# A helical minibinder against DNA polymerase III subunit delta

The starting design is a 74-residue minibinder that lays its second and third helices against a largely helical surface of DNA polymerase III subunit delta from Rikenellaceae.

Target sequence, possibly a single domain of the protein: MAKQNFRDVQQQARQIMTTLRGGVYAPLYLLMGEEGFYTDKISNYIATHALGEGERDFNQTVVYGKDSDGAAVVSLCRRYPMMSPRQVVIVREAQSLRNFELLGHYAQQPLASTVLVICYKGKSLDKRSAVYKQLSSCAGAVVLESPSPRDYEMEGWIRELFAAYGCAIEPKAIQMLADHLGTELQKIDNEVEKLFTRLPEGTKQVTAADIEQNIGISKDFNNFELTRALSERDMARALLIVEHFAADPKDNPIPVTLATLFNHFQRIVTLGIAKWENQRQGRPALAGLSETEIARLLKLPAPFFAREYVTASANYPNAKVFTILGWLREYDMKSKGMNAGSADGGELLRELILRIATL

Starting binder: GKLLLNLLGGNKSALKGFAAFVKESVKDIDNEEEKNERIAVLIKHYFKIMGYEESKITDEDIKEAVKELKEIIK

Folding the sequences together gives this model.
């Protein structure tokens, strides 16, 4: 069975929110998966909007799975609302709920006046289980499964986040956010919210400089600039960046830097092999390798980033890249025997860059 | 790993790098026959880009190299 990509999850969440904003509530929400961002967004919206402020005390119950069980939740779900057209039962941390399968039995004959919201975090229900089939087959039920996003899915998500503020974001700024915060959706959402409290009204585009000034990610001394310097064989700039990392190891941990470099050179040689195979067949080196095709081949966030790898593959013969990859694994092992922030760690990176420069 | 290292002229760093590359290249291939074929292709390309004569490398050498590399990336 093919994995659901994160754009599909994003679209489903948008549709769910649109329906909720229209005042339409399903009898049951099964919100599950490794990524909790949309589970929290949807359940919090229901908690604050499904009932008027005066109705909540009598008609809304929030339970935590650790503090309850399936029988107790079913009992709550079968109560009739008091002076309201509906009641709301929200089960947070439902992955910790004992006798969870009883919710499936409830879903066979749900009470029409009850909205049940199941927040099942950290994992998904086994889709072969009876309880999943019972919950998902409930008439009108909403099921959302949120896997962790992949790195290459982050550009689209970040662009839509900024679009909600009426704002574009330049590709370098996207890279800086993704590089620094990874796939931590709630953290990115929080940082962007703070960013917009600091930006001038009427800002139409967020730049790398805006990210640097307001979030504190250096536009000149980051992993993106390091890989770019190496791609261009600008070893003086690479050394300056590595010296900056050594001076601030808490924000630039050496294992992360080495992993970033490994991924970078792996992409370089992947393209180099594709070019070499074309040439063996008597074709131009880049035959069939548009920026879009290179981005697919290398799993890049956007075709724009392919240009760097075309340059890098011209500067690094495949045989030398395999040697560099070997050094990166060797230095990764060495780095794990060192204290964070030691002078030895900075010297390790400097030594590595100098070896690459002389190769 | 002795066969692969000997054929590569004793470059341990390049062998480590190649092994790491191969591991990443096949991590999403579930079928063992498909995995072995991909590894064999990568090994052939690696030998050629490292300057070894194709005529001196037999199909048996490739099969043995695939086995050695699979042990290394385990």
């Amino acid at each position: 069975m093919a994995k659901q990509n994160f754009r599909d999850v994003q679209q489903q969440a948008r549709q769910i929110m649109t329906t909720l904003r229209g005042g339409v509530y399903a009898p049951l929400y099964l919100l599950m998966g490794e990524e909790g961002f949309y589970t929290d967004k949807i359940s919090n919206y229901i908690a604050t909007h499904a009932l008027g402020e005066g109705e909540r005390d009598f008609n809304q119950t929030v339970v935590y799975g650790k503090d309850s069980d399936g029988a107790a939740v079913v009992s709550l779900c079968r109560r009739y609302p008091m002076m309201s057209p509906r009641q709301v039962v929200i089960v947070r941390e439902a992955q910790s709920l004992r006798n969870f399968e009883l919710l499936g039995h409830y879903a066979q004959q749900p009470l029409a006046s009850t909205v049940l919201v199941i927040c099942y975090k950290g994992k998904s229900l086994d889709k072969r289980s009876a309880v999943y089939k019972q919950l998902s087959s409930c008439a009108g039920a909403v099921v959302l499964e949120s896997p962790s996003p992949r790195d290459y899915e982050m550009e689209g998500w970040i662009r839509e986040l900024f679009a909600a503020y009426g704002c574009a974001i330049e590709p370098k700024a996207i890279q800086m956010l993704a590089d620094h915060l990874g796939t931590e959706l709630q953290k990115i959402d929080n940082e962007v919210e703070k960013l917009f409290t600091r930006l001038p009204e009427g800002t139409k585009q967020v730049t790398a400089a805006d990210i640097e000034q307001n979030i504190g990610i250096s536009k000149d001394f980051n992993n993106f600039e390091l890989t770019r310097a190496l791609s261009e064989r600008d070893m003086a700039r690479a050394l300056l960046i590595v010296e900056h990392f050594a001076a601030d190891p808490k924000d630039n941990p050496i294992p992360v830097t080495l992993a970033t470099l490994f991924n970078h050179f792996q992409r370089i040689v992947t393209l180099g092999i594709a070019k070499w195979e074309n040439q063996r067949q008597g074709r131009p080196a880049l035959a069939g390798l548009s920026e879009t095709e290179i981005a697919r081949l290398l799993k890049l966030p956007a075709p724009f980033f392919a240009r760097e790898y075309v340059t890098a593959s011209a500067n690094y013969p495949n045989a030398k890249v395999f040697t560099i990859l070997g050094w990166l694994r060797e230095y990764d092992m060495k780095s794990k025997g060192m204290n964070a922030g030691s002078a030895d760690g900075g010297e390790l990176l400097r030594e590595l860059i100098l070896r690459i420069a002389t190769l | 790993g002795k066969l692969l290292l000997n054929l590569l002229g004793g470059n341990k760093s390049a062998l480590k790098g190649f092994a790491a590359f191969v591991k990443e290249s096949v991590k999403d291939i579930d079928n063992e026959e498909e995995k072995n074929e991909r590894i064999a292709v990568l090994i052939k390309h690696y030998f050629k880009i490292m300057g070894y004569e194709e005529s001196k490398i037999t199909d048996e050498d490739i099969k043995e190299a695939v086995k050695e590399l699979k042990e290394i990336i385990k």

Every structure and effect described here is a computed prediction, with no experiment behind it. Residues numbered up to 74 belong to the binder, and all higher numbers belong to the target.

The binder gathers F18, F21, Y46 and I49 around target F322, with F21 also reaching Q266, V269 and I273. Elsewhere on helix 2, S13 hydrogen-bonds to W327, A20 lies against F262 and R329, and E24 meets Q266. On helix 3, H45, K48 and I49 rest on W276, I49 also meets N318, and M50 covers A319. K48 sits near the similarly charged R280.

## The aromatic face of helix 2

The first mutant combines F18W and F21L, and the predicted result for binding is a large loss relative to the starting design. In the parent, meaning the best design so far, both phenylalanines lean on target F322, and F21 spreads across Q266, V269 and I273 as well.

The mutant cannot be placed on the target with confidence, so there are no new contacts to read. Tryptophan may crowd position 18, or leucine may underfill the space at 21, but the pair does not separate these possibilities. Neither edit is kept.

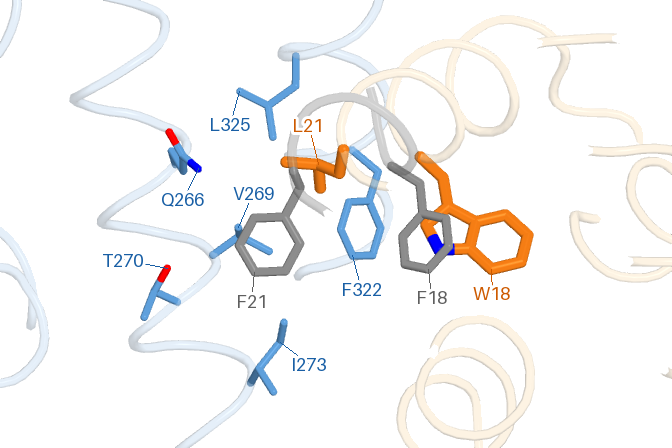
F18W and F21L near target Q266, V269, I273 and F322, with old side chains in gray, new ones in orange and target residues in blue. Each close-up shows one of several predicted models, with close polar atoms joined by dashes; the description keeps to bonds found in a majority of the models.

## Helix 1

Introducing L8A into the binder greatly raises its predicted affinity. Position 8 makes no lasting contact with the target as either leucine or alanine. Elsewhere, I49 trades W276 for A319, and S13 loses its hydrogen bond to W327.

Those changes do not readily explain so large a gain. One possibility is that a smaller side chain lets the binder's helices settle differently against each other. L8A is carried forward in the new parent.

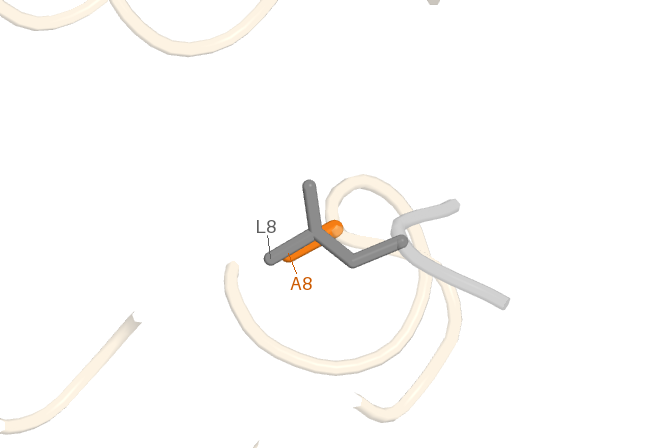
L8A on the binder, with no target residue near enough to be drawn.

## Helix 2, from the R329 edge to the F322 patch

With A20L, the binder is expected to bind more tightly. In the current parent, alanine reaches only target F262, whereas leucine spans F262 and R329. An arginine has a hydrocarbon stem beneath its charged tip, so leucine plausibly buries nonpolar surface on both neighbours. A20L joins L8A in the parent.

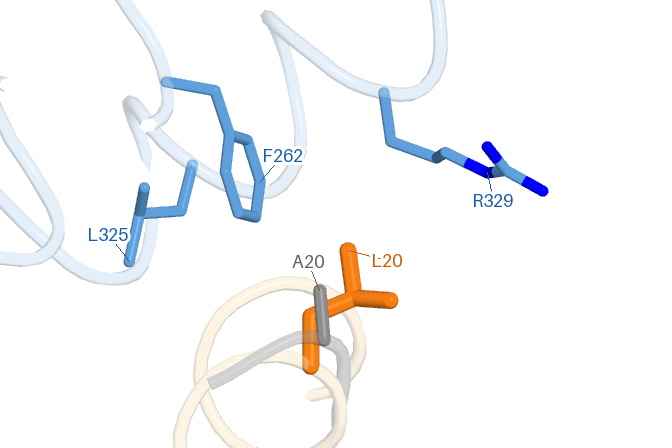
A20L beside target F262, L325 and R329.

The K16I mutant is likely to bind about as well as the parent. Lysine and isoleucine both lie along target G326 and R329, which suggests that this contact depends on side-chain carbons more than on charge. Binder N11 gains a hydrogen bond to T323 without evident benefit. The parent stays as it is.

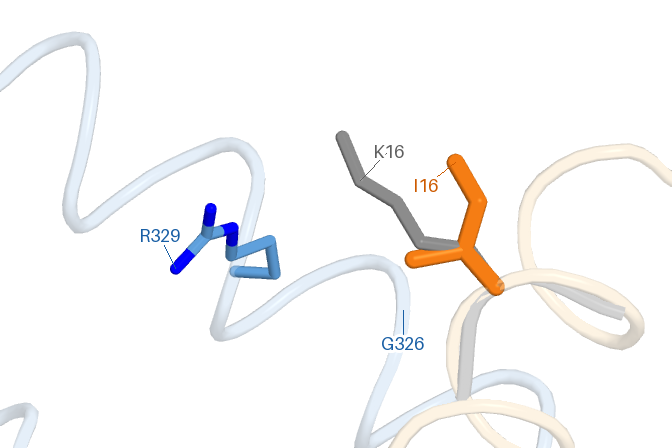
K16I against target G326 and R329.

N11T plus F21Q in the binder: by prediction, a poorer binder than the parent. Loop residue N11 only grazes target T323, and threonine holds no contact. F21 now covers V269, T270, I273 and F322, while glutamine keeps V269 and F322, hydrogen-bonds to T270 and lets go of I273.

H45 also loses I273, and K27 comes near the like charge of K299, although S13 gains contact with G326 and a hydrogen bond to E330. Putting an amide on a mostly nonpolar patch is a plausible cost, but N11T may contribute. Both edits are dropped.

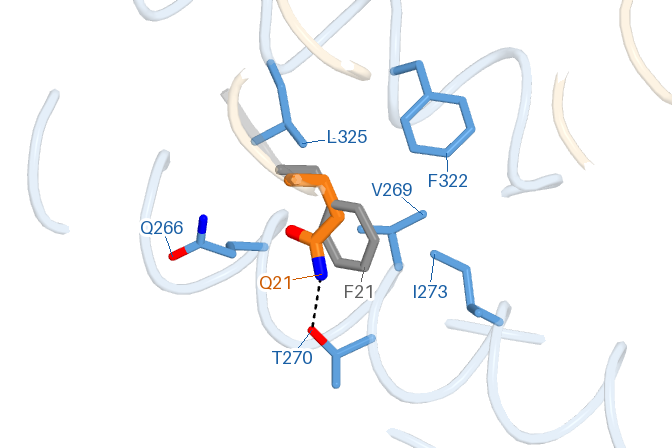
F21Q among target V269, T270, I273 and F322.

By the model's reckoning, the mutant with N11Y and F21Y is a far weaker binder than the parent. Y11 gives up the faint touch on T323 and finds no stable replacement. Y21 retains V269, I273 and F322 but loses T270, and binder E24 comes away from Q266.

The added hydroxyl may be awkward to accommodate at 21. Still, the contact changes are modest for such a loss, and neither tyrosine can be blamed alone. The parent is unchanged.

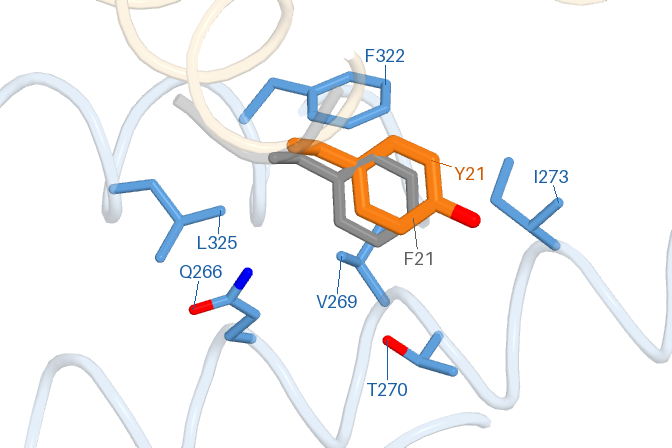
F21Y with target Q266, V269, T270, I273 and F322.

For F21H alone, the computed result is a loss of binding relative to the parent. Histidine stays against V269, I273 and F322, and exchanges T270 for Q266, to which it hydrogen-bonds. Binder H45 also picks up F322.

This single edit isolates position 21. The likely lesson is that a new hydrogen bond does not repay the replacement of phenylalanine with a smaller, more polar ring. F21 stays.

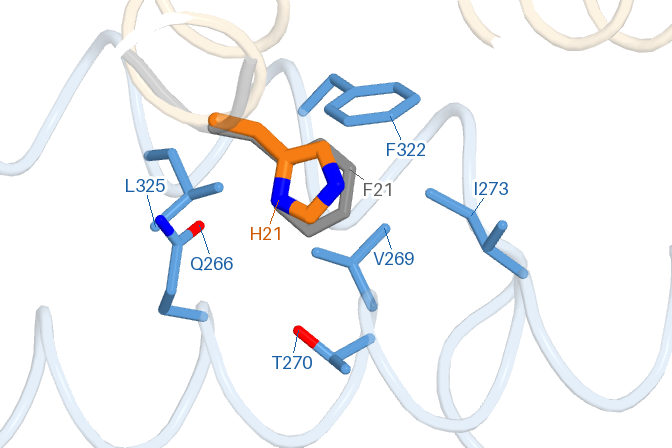
F21H next to target Q266, V269, I273 and F322.

Introducing S13K sharply lowers the binder's modelled affinity. Serine only skims target F322, T323, G326 and W327, while lysine lies on W327 and forms a salt bridge with E330.

These contacts look favorable and do not explain the loss. Lysine may be too bulky here, or cost more to desolvate and immobilize than the salt bridge returns. The edit is discarded.

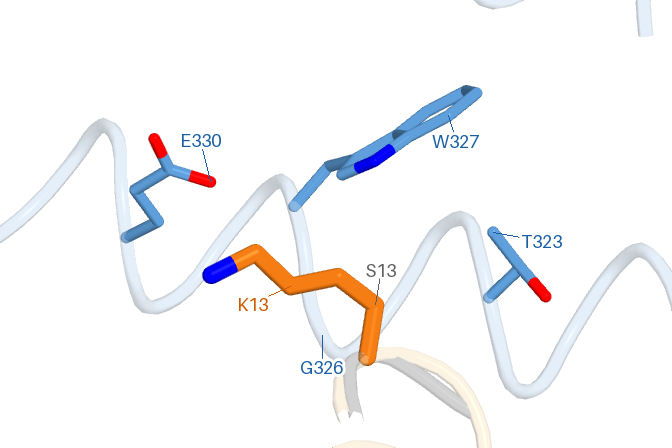
S13K near target T323, G326, W327 and E330.

With A14Y and L20I, the binder is expected to bind much less tightly. In the parent, A14 sits directly against target F322, and L20 bridges F262 and R329. No reliable bound arrangement emerges for the mutant.

A tyrosine may simply not fit where a methyl group meets F322, although isoleucine's branching near the backbone could also spoil the fit at 20. Neither edit goes forward.

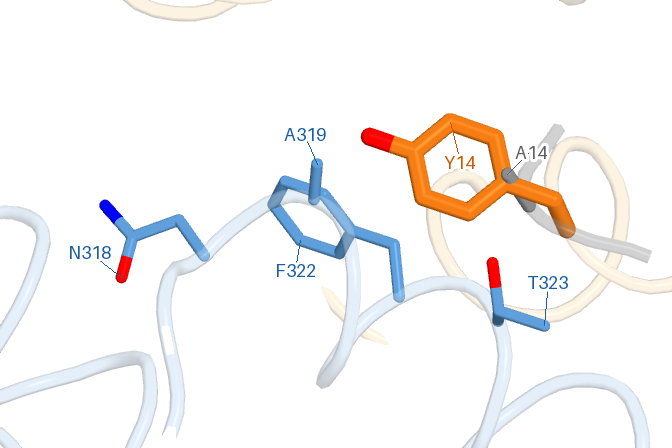
A14Y, with the mutant laid onto the parent's pose, near target N318, A319, F322 and T323.

## Charged side chains at the rim and centre

The R38K mutant is predicted to bind less avidly than the parent. R38, on helix 3, forms a salt bridge with target E277. Lysine keeps the charge but makes no persistent contact, and binder V41 loses W276. Arginine's longer reach and broad hydrogen-bonding group probably matter here, beyond its charge. R38 is retained.

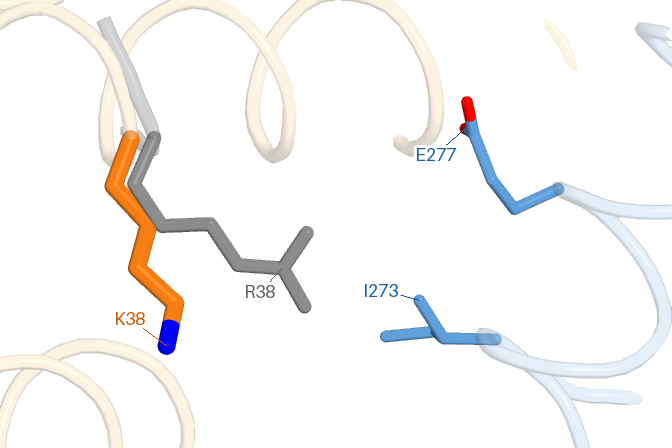
R38K beside target I273 and E277.

K16R in the binder: likely on par with the parent in computed binding. Arginine rests on target G326 and R329 just as lysine does, and gains no salt bridge to nearby E330. Together with K16I, this suggests a tolerant position where several sizeable side chains can do the same job. The parent keeps lysine.

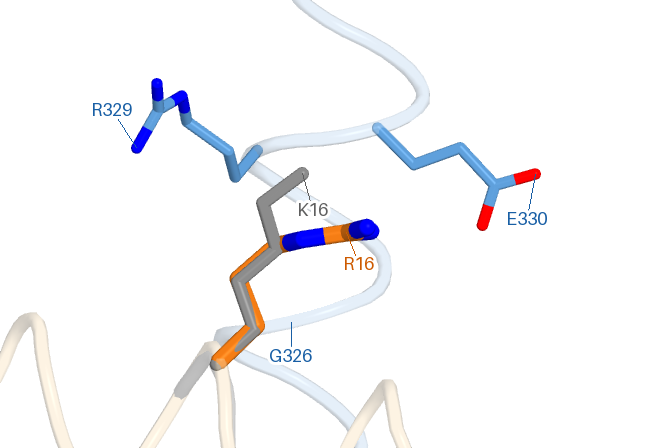
K16R alongside target G326, R329 and E330.

By the model's reckoning, F21E makes a much weaker binder than the parent. Glutamate abandons V269, T270, I273 and F322 and ends up against N318 and A319, hydrogen-bonding to N318. Along the same helix, L20 loses R329 and E24 loses Q266.

Burying a carboxylate on nonpolar surface is expensive, which may be why the side chain ends up elsewhere and neighbouring contacts suffer. The edit is not kept.

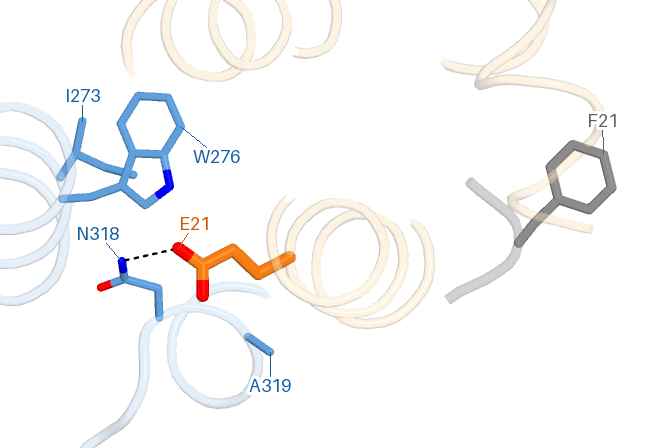
F21E, with the parent laid onto the new pose, near target I273, W276, N318 and A319.

For R38G, predicted binding comes out as a loss relative to the parent. The salt bridge to E277 disappears, glycine merely brushes W276 and R280, and the binder shifts on the target. N11 gains contact with G326 and a hydrogen bond to its backbone, and S13 hydrogen-bonds to E330. However, K16 loses R329, and L20 loses both F262 and R329.

Both replacements at 38 give up the salt bridge and fare worse, so that interaction probably helps hold the binder. Glycine may also loosen the helix. R38 stays.

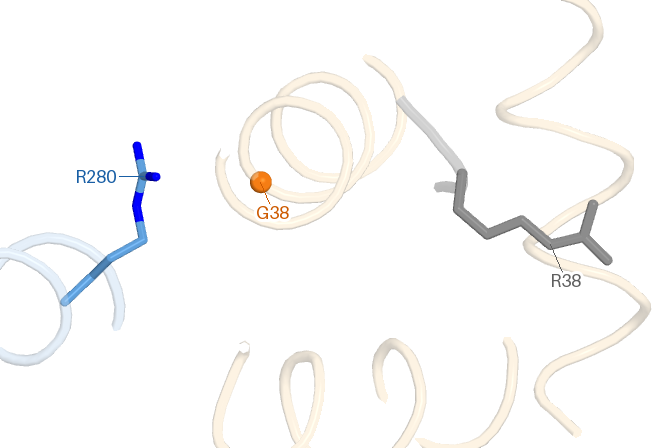
R38G near target R280, with the parent laid onto the new pose.

## Helices 2 and 3 around F322 and its flanks

Introducing L20V and I49L together greatly lowers the predicted affinity. The shorter valine keeps target F262 but no longer reaches R329, much like the alanine that leucine replaced. L49 meets the same N318, A319 and F322 as isoleucine.

The visible loss is at position 20, yet a differently branched side chain at 49 could fit the same neighbours less well. The cost cannot be assigned to either edit, and both are dropped.

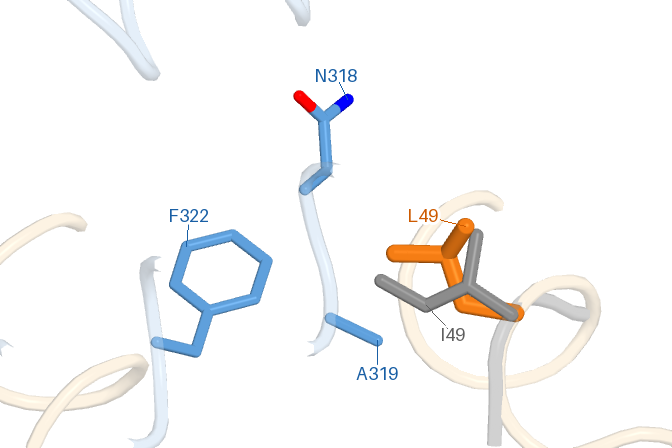
I49L against target N318, A319 and F322.

With I49D, the binder is expected to bind less tightly. Isoleucine sits firmly on N318, A319 and F322, whereas aspartate hardly reaches them. N11 gains a hydrogen bond to T323 and K48 settles on W276, but these do not make up the difference. A short, charged side chain appears poorly suited to covering an alanine and an aromatic ring. I49 remains.

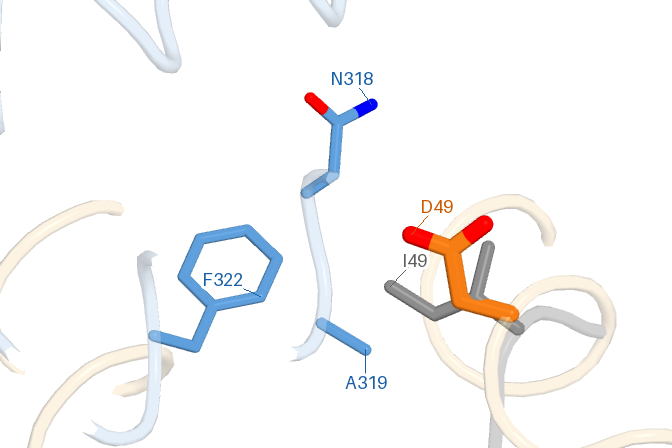
I49D beside target N318, A319 and F322.

The mutant with K16I and K48I is predicted to bind more avidly than the parent. I16 keeps the contacts with G326 and R329. K48 has no stable target contact in the parent, while I48 lightly touches W276 and R280. Elsewhere, F21 adds Q266 and H45 adds F322, although V41 loses W276 and K44 approaches the like-charged R280.

Because K16I alone is neutral on this same parent, the gain points to K48I, by itself or in concert with I16. Removing a positive charge near R280 and offering nonpolar surface to W276 may help the central residues seat better. Both edits are carried forward.

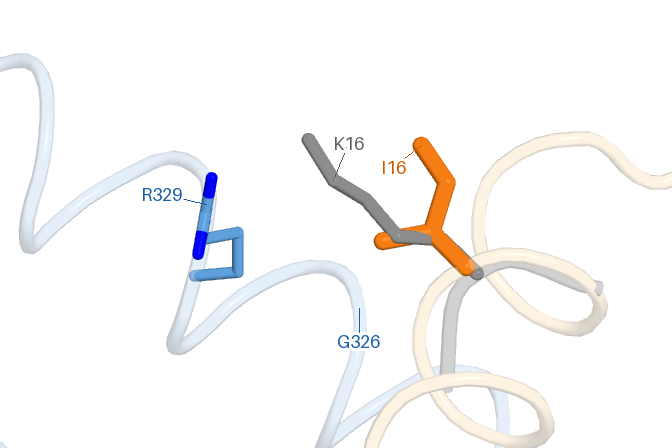
K16I next to target G326 and R329.

F21M plus K27Y in the binder: likely a poorer binder than the new parent, according to the model. M21 touches Q266, I273 and F322 and makes a backbone hydrogen bond with Q266, but loses V269 and T270. K27 has no regular partner on the target, and tyrosine only grazes R150 and K299.

A flexible methionine may cover the patch less fully than a flat ring, though K27Y could share the cost. Neither edit is kept.

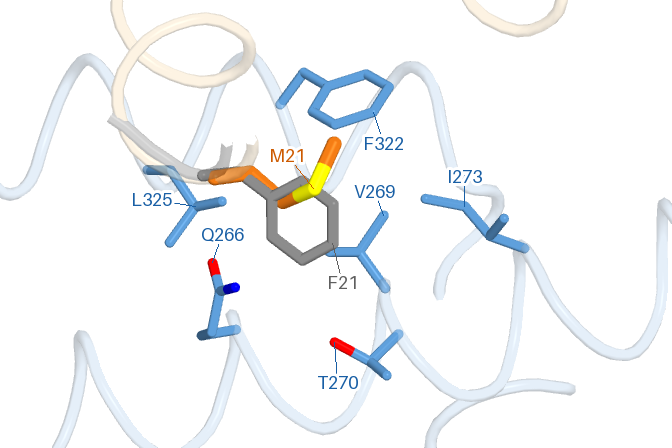
F21M among target Q266, V269, T270, I273 and F322.

## The whole interface

The best design overall carries L8A, K16I, A20L and K48I. It is predicted to bind far better than the start, and its interface is modelled with confidence.

Final binder: GKLLLNLAGGNKSALIGFALFVKESVKDIDNEEEKNERIAVLIKHYFIIMGYEESKITDEDIKEAVKELKEIIK

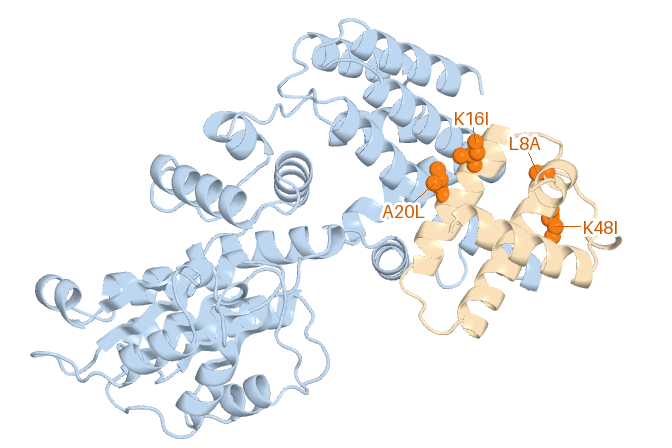
The final complex, with the target in pale blue, the binder in pale orange and side chains that differ from the start as orange spheres.

The predictions favor a close nonpolar fit around target F322, supplied by binder A14, F18, F21, H45, Y46 and I49, with M50 on neighbouring A319. Phenylalanine is the preferred side chain at 21, since every mutant that replaces it does worse, although only histidine and glutamate are tried alone. Isoleucine suits 49 better than aspartate does. Keeping A14 small and F18 unchanged looks prudent, on the weaker evidence of paired edits.

Around that centre, the predictions favor leucine at 20 to span F262 and R329, arginine at 38 to reach E277, and serine over lysine at 13. Position 16 accepts lysine, arginine or isoleucine. Isoleucine is preferred to lysine at 48, at least alongside I16, and alanine to leucine at 8, away from the interface. The final model also has hydrogen bonds from N11 to T323 and H45 to N318, and a salt bridge from E54 to R280, whose individual value is unknown.

The things to avoid are polar or charged replacements on the F322 patch, shortening the side chains at 20 and 38, and assuming that a new hydrogen bond or salt bridge will compensate for a poorer fit.